Q: What chemical problem does this site on the NPCBM/NEW2 domain-containing protein from Pseudonocardiaceae pose?

A: Its strands and loops mix hydrophobic side chains with charges of both signs, so a minibinder must cover the former without stranding the latter. Every structure and binding effect here is computed, not measured.

Q: The target is: MELDTSNGDTGPGDGPPIVIGGVKYAKGLGAHAPSVIEYYTDSRCTSVTADVGIDDGQGTNGTGTFEIWADGRKVTDSATVTNQMPAKALSADVTGATFVRLVTTDAGDNKNYDHTDWGNARITCS

The starting binder is: QHTYSLSNERFARELNRRLREEYDDEDYNGVYLFDLVDDDGRPVVPVLASYARGIDPDVVEFLRRLVRDAFRAADAAQ

Co-folded model of the target and the binder:
């Protein structure tokens, strides 16, 4: 997982910019499928939003899904996204959750799919 | 009510330092912790873990407990 860069394959802490469907994101999370990023929210938060997609640096054949989970309940997902698609806006009501998970999957495909981005991922809390 | 970026850098520095002391990084992608307030004293949402598939579930549950206890202790000290 990389902060504010895509999950590069050349070196640690040195990933390229987050770009999804031609749109650059100054803030976000660069991950790979499959992965989990988990936050302790202590029931203080109400919503999570992000623009999700396969990073443009993936080249070809990237596929995956993005899911947002509140305490073990899946709140929303992107369905399957593929390389070069515009980012999908996800919004999840996480009110009451102690833990929130940002989950990426390989969509059950054995192919390469690596660079999954959470563009401008944000959380609203008290 | 406040909206925070989930890519806040403060937690990553302290957390990765602690985890490098206790765990082999082959078992997970890296983890975070505990910058529970910002420079203005506002609460910051801590990251528990970033992990690949195949991490031992008992490690995840241990980290969840550790983070909860540390967060509650810091919150109570305010």
């Amino acid at each position: 997982m990389e902060l504010d860069t895509s999950n590069g394959d050349t070196g640690p802490g040195d990933g390229p910019p987050i770009v999804i469907g031609g749109v650059k994101y100054a803030k976000g999370l660069g991950a790979h499928a499959p992965s989990v990023i988990e936050y302790y929210t202590d029931s203080r938060c109400t919503s999570v939003t992000a623009d999700v997609g396969i990073d443009d640096g993936q080249g070809t054949n990237g596929t995956g899904t993005f899911e947002i989970w509140a305490d073990g309940r899946k709140v929303t997902d992107s369905a399957t996204v593929t390389n070069q698609m515009p980012a999908k806006a996800l919004s999840a009501d996480v009110t009451g959750a102690t833990f929130v998970r940002l989950v990426t999957t390989d969509a059950g495909d054995n192919k390469n799919y690596d660079h999954t981005d959470w563009g401008n991922a944000r959380i609203t809390c008290s | 009510q406040h909206t925070y970026s989930l890519s806040n850098e403060r937690f990553a520095r302290e957390l990765n330092r602690r985890l490098r002391e206790e765990y082999d990084d082959e078992d997970y992608n890296g983890v975070y912790l505990f910058d529970l307030v910002d420079d203005d004293g506002r609460p910051v949402v801590p990251v528990l873990a970033s992990y690949a598939r195949g991490i031992d579930p008992d490690v995840v549950e241990f980290l969840r407990r550790l983070v909860r206890d540390a967060f509650r202790a810091a919150d109570a000290a305010q």

What does His2Arg/Ser5Asp/Phe71Tyr do to the binder?

A: It comes out far ahead in the prediction and becomes the incumbent. The start has no reliable binding pose. Now, in the first strand, Arg2 pairs backbones with target Cys125, while Asp5 touches target Lys27 and forms a salt bridge with Arg122. Tyr71, in the second helix, meets target Tyr40. This mutant cannot apportion the credit.

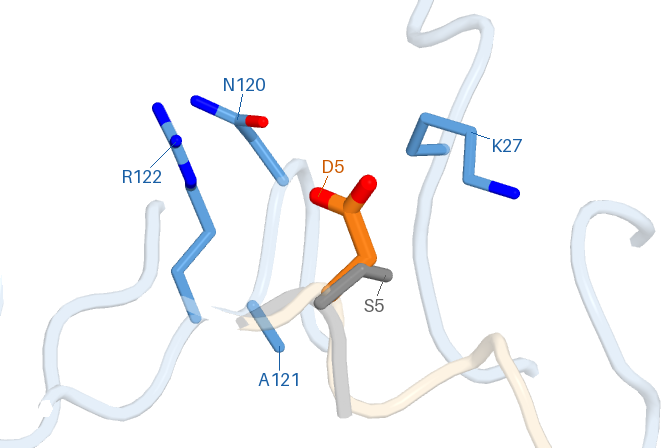
Ser5Asp near target Lys27 and Arg122, with the old side chain gray, the new orange and target residues blue. Only one of the repeated predictions is pictured each time, with dashes for its possible hydrogen bonds; the text counts only contacts that most of the models share.

Q: What about Val45Gln/Arg53Met/Val67Trp?

A: It is predicted to be very harmful. In the fourth strand, Val45 rests against target Tyr39, Tyr40 and Thr41, whereas polar Gln45 only grazes the surface. Loop residue 53 loses its salt bridge to target Asp106. Helical Trp67 reaches more aromatic rings, but binder Pro46 loses its backbone bond to target Tyr40. Any of the three could be responsible.

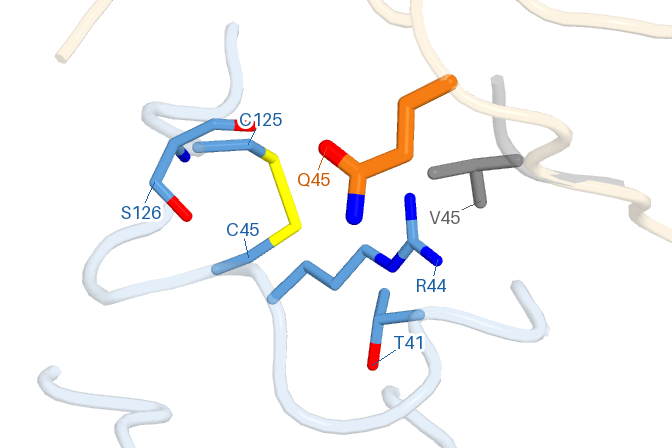
Val45Gln near target Thr41, Arg44 and Cys125, with the old binder overlaid on the new pose.

Q: And Leu6Phe?

A: This mutant falls far behind in the prediction. Leu6, in the loop after the first strand, nestles among target Tyr39, Ala121, Arg122 and Ile123 and bonds to Ala121's backbone. Phe6 makes no lasting contact, suggesting that the ring fits poorly.

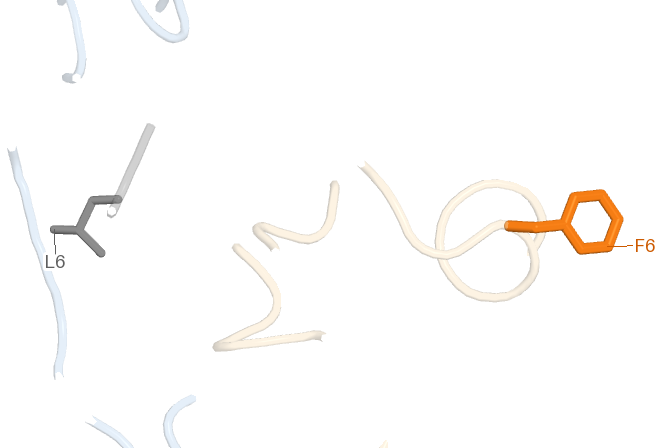
Leu6Phe, with the old binder overlaid on the new pose and no target residue near enough to draw.

Q: How does Ser50Phe fare?

A: It is predicted to be harmless, with no gain. This fourth-strand position keeps its backbone bond to target Val36. The ring adds contact there, perhaps offset by binder Glu9 and Tyr51 losing target Met1.

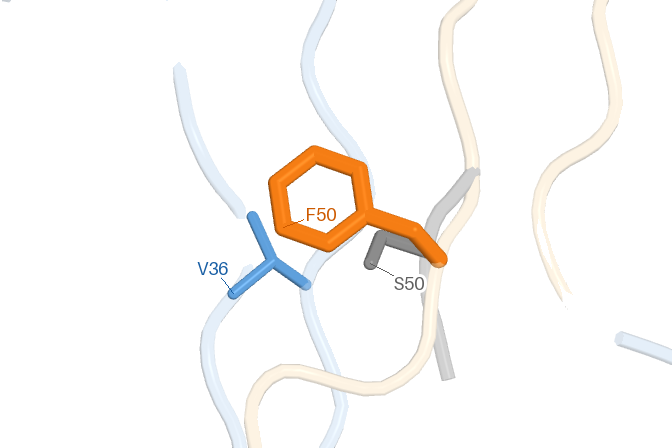
Ser50Phe beside target Val36.

Q: What does Asp75Arg do?

A: It is predicted to be helpful and joins the incumbent. Asp75, in the second helix, has no stable partner, while Arg75 forms a salt bridge with target Asp42. Binder Tyr71 also gains a hydrogen bond to target Arg44. Reversing the charge plausibly suits the nearby acid.

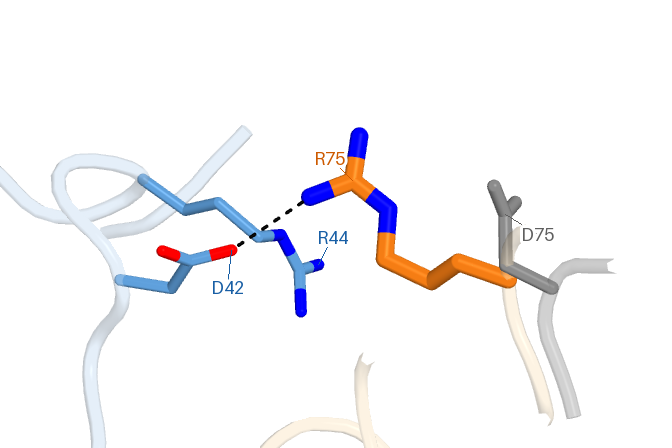
Asp75Arg near target Asp42 and Arg44.

Q: And Leu6Trp?

A: The prediction puts it far behind. Trp6 touches the same four target residues as leucine but loses the backbone bond to Ala121, and neighboring binder Ser7 lets go of target Asp4 and Gly28. The bulky indole may displace the loop.

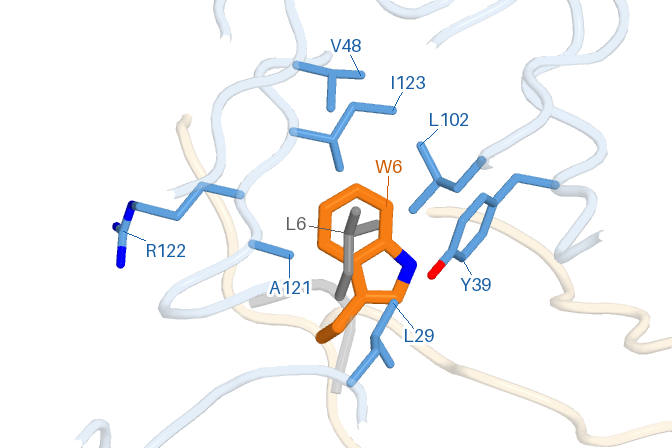
Leu6Trp among target Tyr39, Ala121, Arg122 and Ile123.

Q: What about Leu6Pro?

A: It is predicted to be severely harmful. Pro6 holds none of leucine's contacts, the pose moves, and binder Arg2 loses its backbone bond to target Cys125. Proline lacks an amide hydrogen and constrains the backbone, which may disrupt strand pairing.

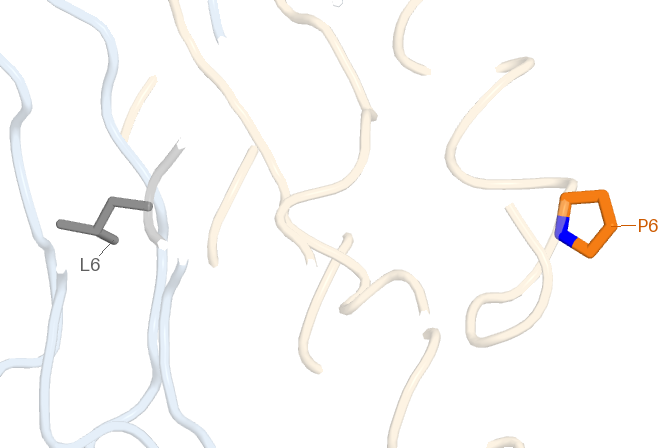
Leu6Pro, with the old binder overlaid on the new pose and no target residue within drawing range.

Q: How about Leu6Phe/Glu9Asp/Arg72Lys?

A: It comes out far behind in the prediction. Here Phe6 retains leucine's contacts and adds target Leu29 and Val48, so more contact need not mean a better fit. The shorter Asp9, in the second strand, loses target Met1 and a hydrogen bond to Tyr39. Helical residue 72 only brushes target Tyr40, before and after. Leu6Phe is suspect, given its result alone.

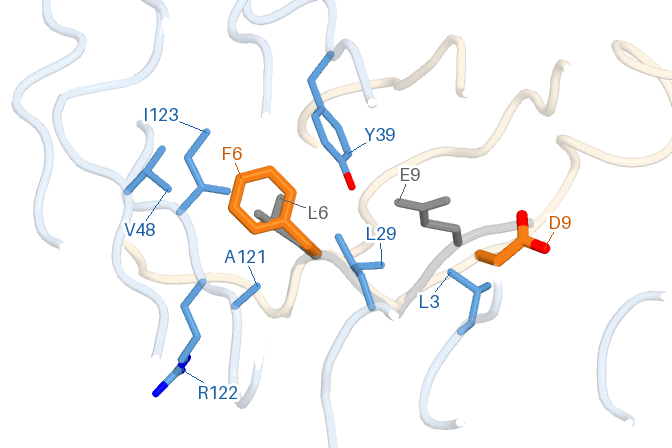
Leu6Phe and Glu9Asp near target Leu3, Leu29, Tyr39 and Ile123.

Q: And Arg53Tyr?

A: The prediction is essentially unchanged. In this incumbent, Arg53 touches target Pro34 and Thr105; tyrosine keeps only Pro34. The positive charge appears dispensable in this loop.

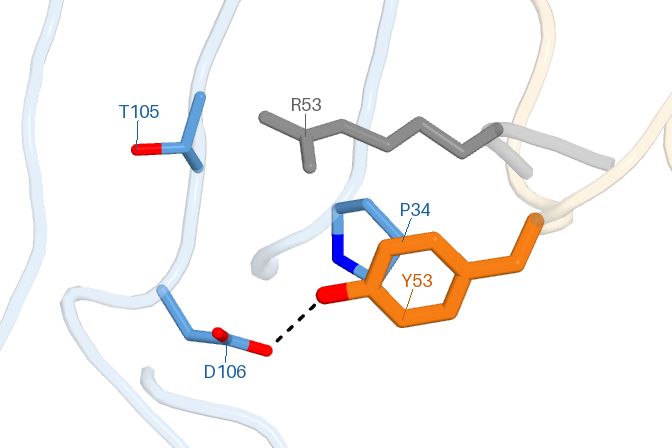
Arg53Tyr near target Pro34, Thr105 and Asp106.

Q: What does Arg2His/Arg53Glu/Tyr71Phe do?

A: It is predicted to be harmless but no better. His2 keeps the backbone bond to target Cys125, and Glu53 still meets Pro34. Phe71 keeps target Tyr40 but loses Asp42 and the hydrogen bond to Arg44, while binder Arg72 gains a salt bridge to Asp42. Reverting positions 2 and 71 is tolerated, pointing toward Asp5 as the source of the first gain.

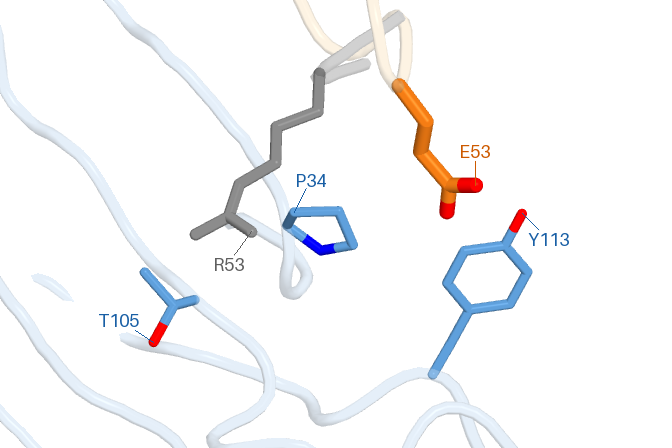
Arg53Glu near target Pro34, Thr105 and Tyr113.

Q: And Leu48Ile?

A: It comes out ahead in the prediction, so the incumbent takes Ile48. Both residues bond to target Glu38 through the fourth strand's backbone. Binder Ala49 gains contact with target Met1, and binder Arg64 with Glu38, while binder Val67 loses target Tyr40. These shifts offer no clear explanation, though beta-branched isoleucine may steady the strand.

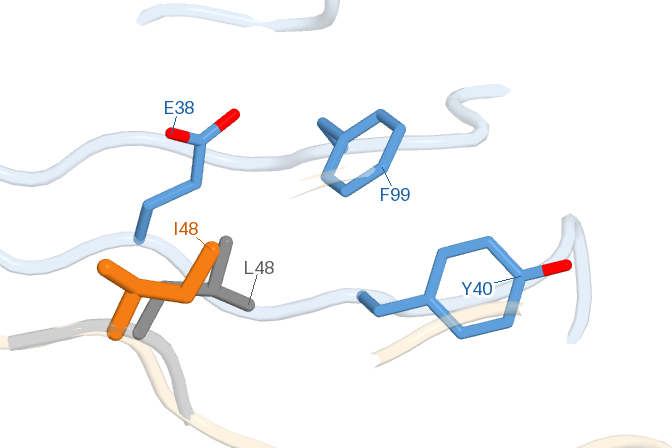
Leu48Ile near target Glu38, Tyr40 and Phe99.

Q: What about Leu6Arg/Val45Met/Arg64Trp?

A: Large harm is predicted. Arg6 abandons leucine's mostly hydrophobic niche, the pose changes, and the first strand loses its bond to target Cys125. Met45 keeps valine's aromatic partners. Helical Trp64 still touches target Glu38 and Phe99, but gives up the Glu38 salt bridge. Position 6 is a likely culprit, though not isolated here.

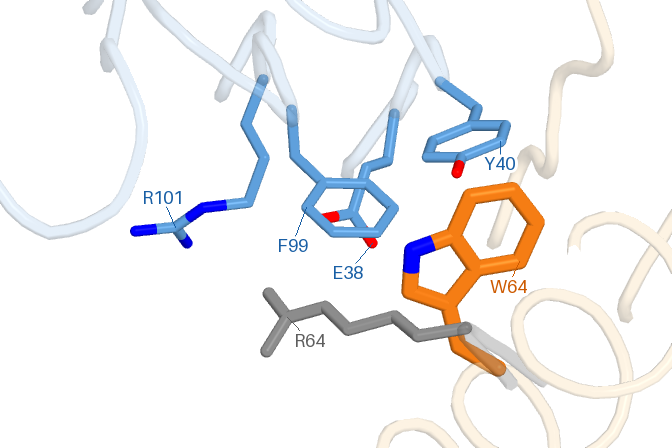
Arg64Trp near target Glu38, Tyr40, Phe99 and Arg101.

Q: How does Asp5Met fare?

A: It lands far behind in the prediction, with no dependable pose. Asp5 sits against target Lys27 and pairs with Arg122, which uncharged methionine cannot do in the same way. Since this mutation stands alone, it supports a need for the acid at this basic patch.

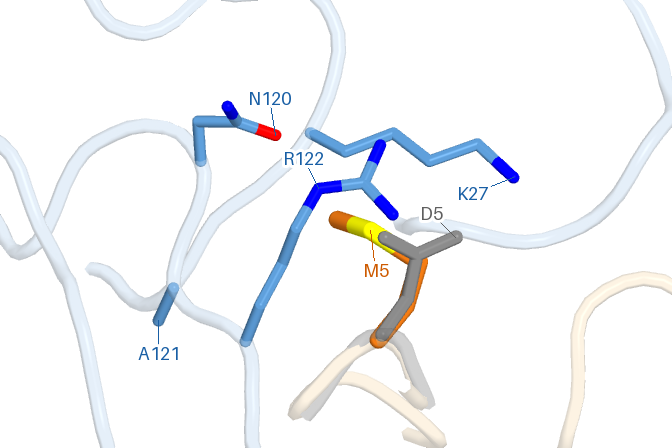
Asp5Met near target Lys27 and Arg122.

Q: And Arg2His/Glu9Val/Asp58Arg?

A: It comes out level in the prediction. His2 preserves the backbone bond to target Cys125, and helical position 58 has no steady partner either way. Val9 keeps target Leu3 but loses Met1 and Tyr39, while binder Leu6 gains a hydrogen bond from its backbone to Tyr39, possibly compensating.

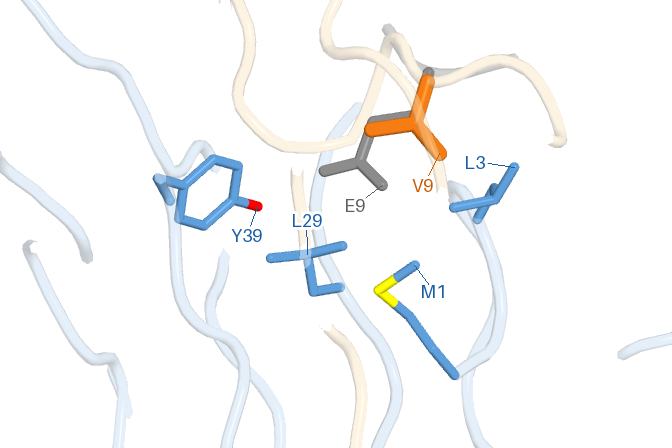
Glu9Val near target Met1, Leu3 and Tyr39.

Q: What about Tyr4Phe/Ile48Asp/Arg68Lys?

A: This mutant is predicted to be very harmful, and no credible pose remains. In the incumbent, first-strand Tyr4 pairs backbones with target Ile123 and touches Cys125, Ile48 pairs with target Glu38, and helical Arg68 leans on target Tyr40. Asp48 puts an acid near Glu38 and favors strands poorly, a plausible but unproven cause.

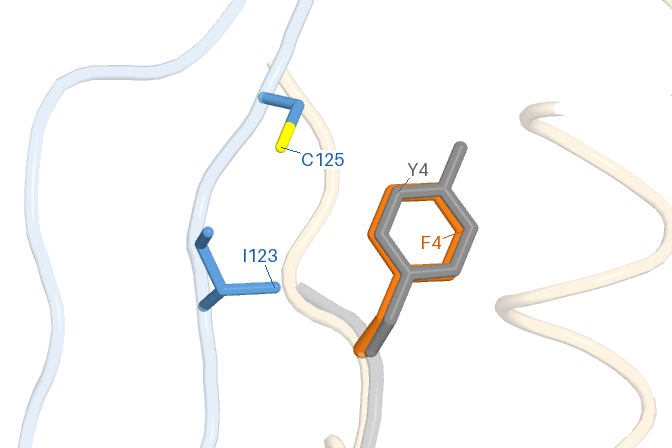
Tyr4Phe beside target Ile123 and Cys125.

Q: And Arg72Val?

A: It is predicted to be harmless, without benefit. Arg72 hydrogen-bonds to target Tyr40 from the second helix, whereas valine makes no lasting contact. That bond seems to contribute little.

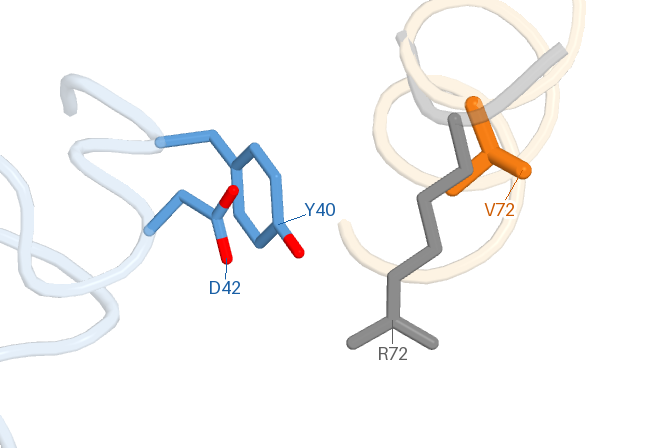
Arg72Val near target Tyr40 and Asp42.

Q: Which design is best overall?

A: The one carrying His2Arg/Ser5Asp/Leu48Ile/Phe71Tyr/Asp75Arg, far ahead of the start in the prediction and with a confidently modelled interface: QRTYDLSNERFARELNRRLREEYDDEDYNGVYLFDLVDDDGRPVVPVIASYARGIDPDVVEFLRRLVRDAYRAARAAQ

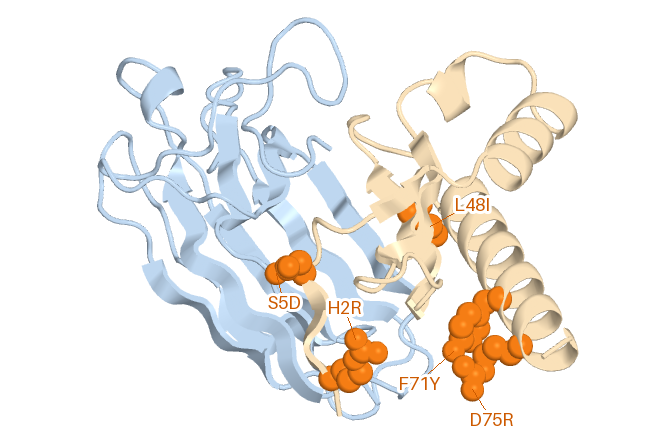
The final complex, with the target pale blue, the binder pale orange and side chains differing from the start as orange spheres.

Q: What does this target want from a binder?

A: The predictions favor backbone pairing along two stretches: binder positions 2, 4 and 6 with target Cys125, Ile123 and Ala121, and binder positions 46, 48 and 50 with target Tyr40, Glu38 and Val36.

Among binder side chains, they favor acidic Asp5 facing target Arg122, aliphatic Leu6 beside target Tyr39 and Ile123, and isoleucine over leucine at 48. Arginine is preferred to aspartate at 75, although the final model shows it near like-charged target Arg44, without the Asp42 salt bridge, so the reason is uncertain. Binder positions 2, 9, 50, 53, 58, 71 and 72 tolerate at least some change.

The predictions argue against removing the acid at 5 and against aromatics or proline at 6. Arginine at 6, glutamine at 45 and aspartate at 48 also warrant caution, though they appear only alongside other mutations.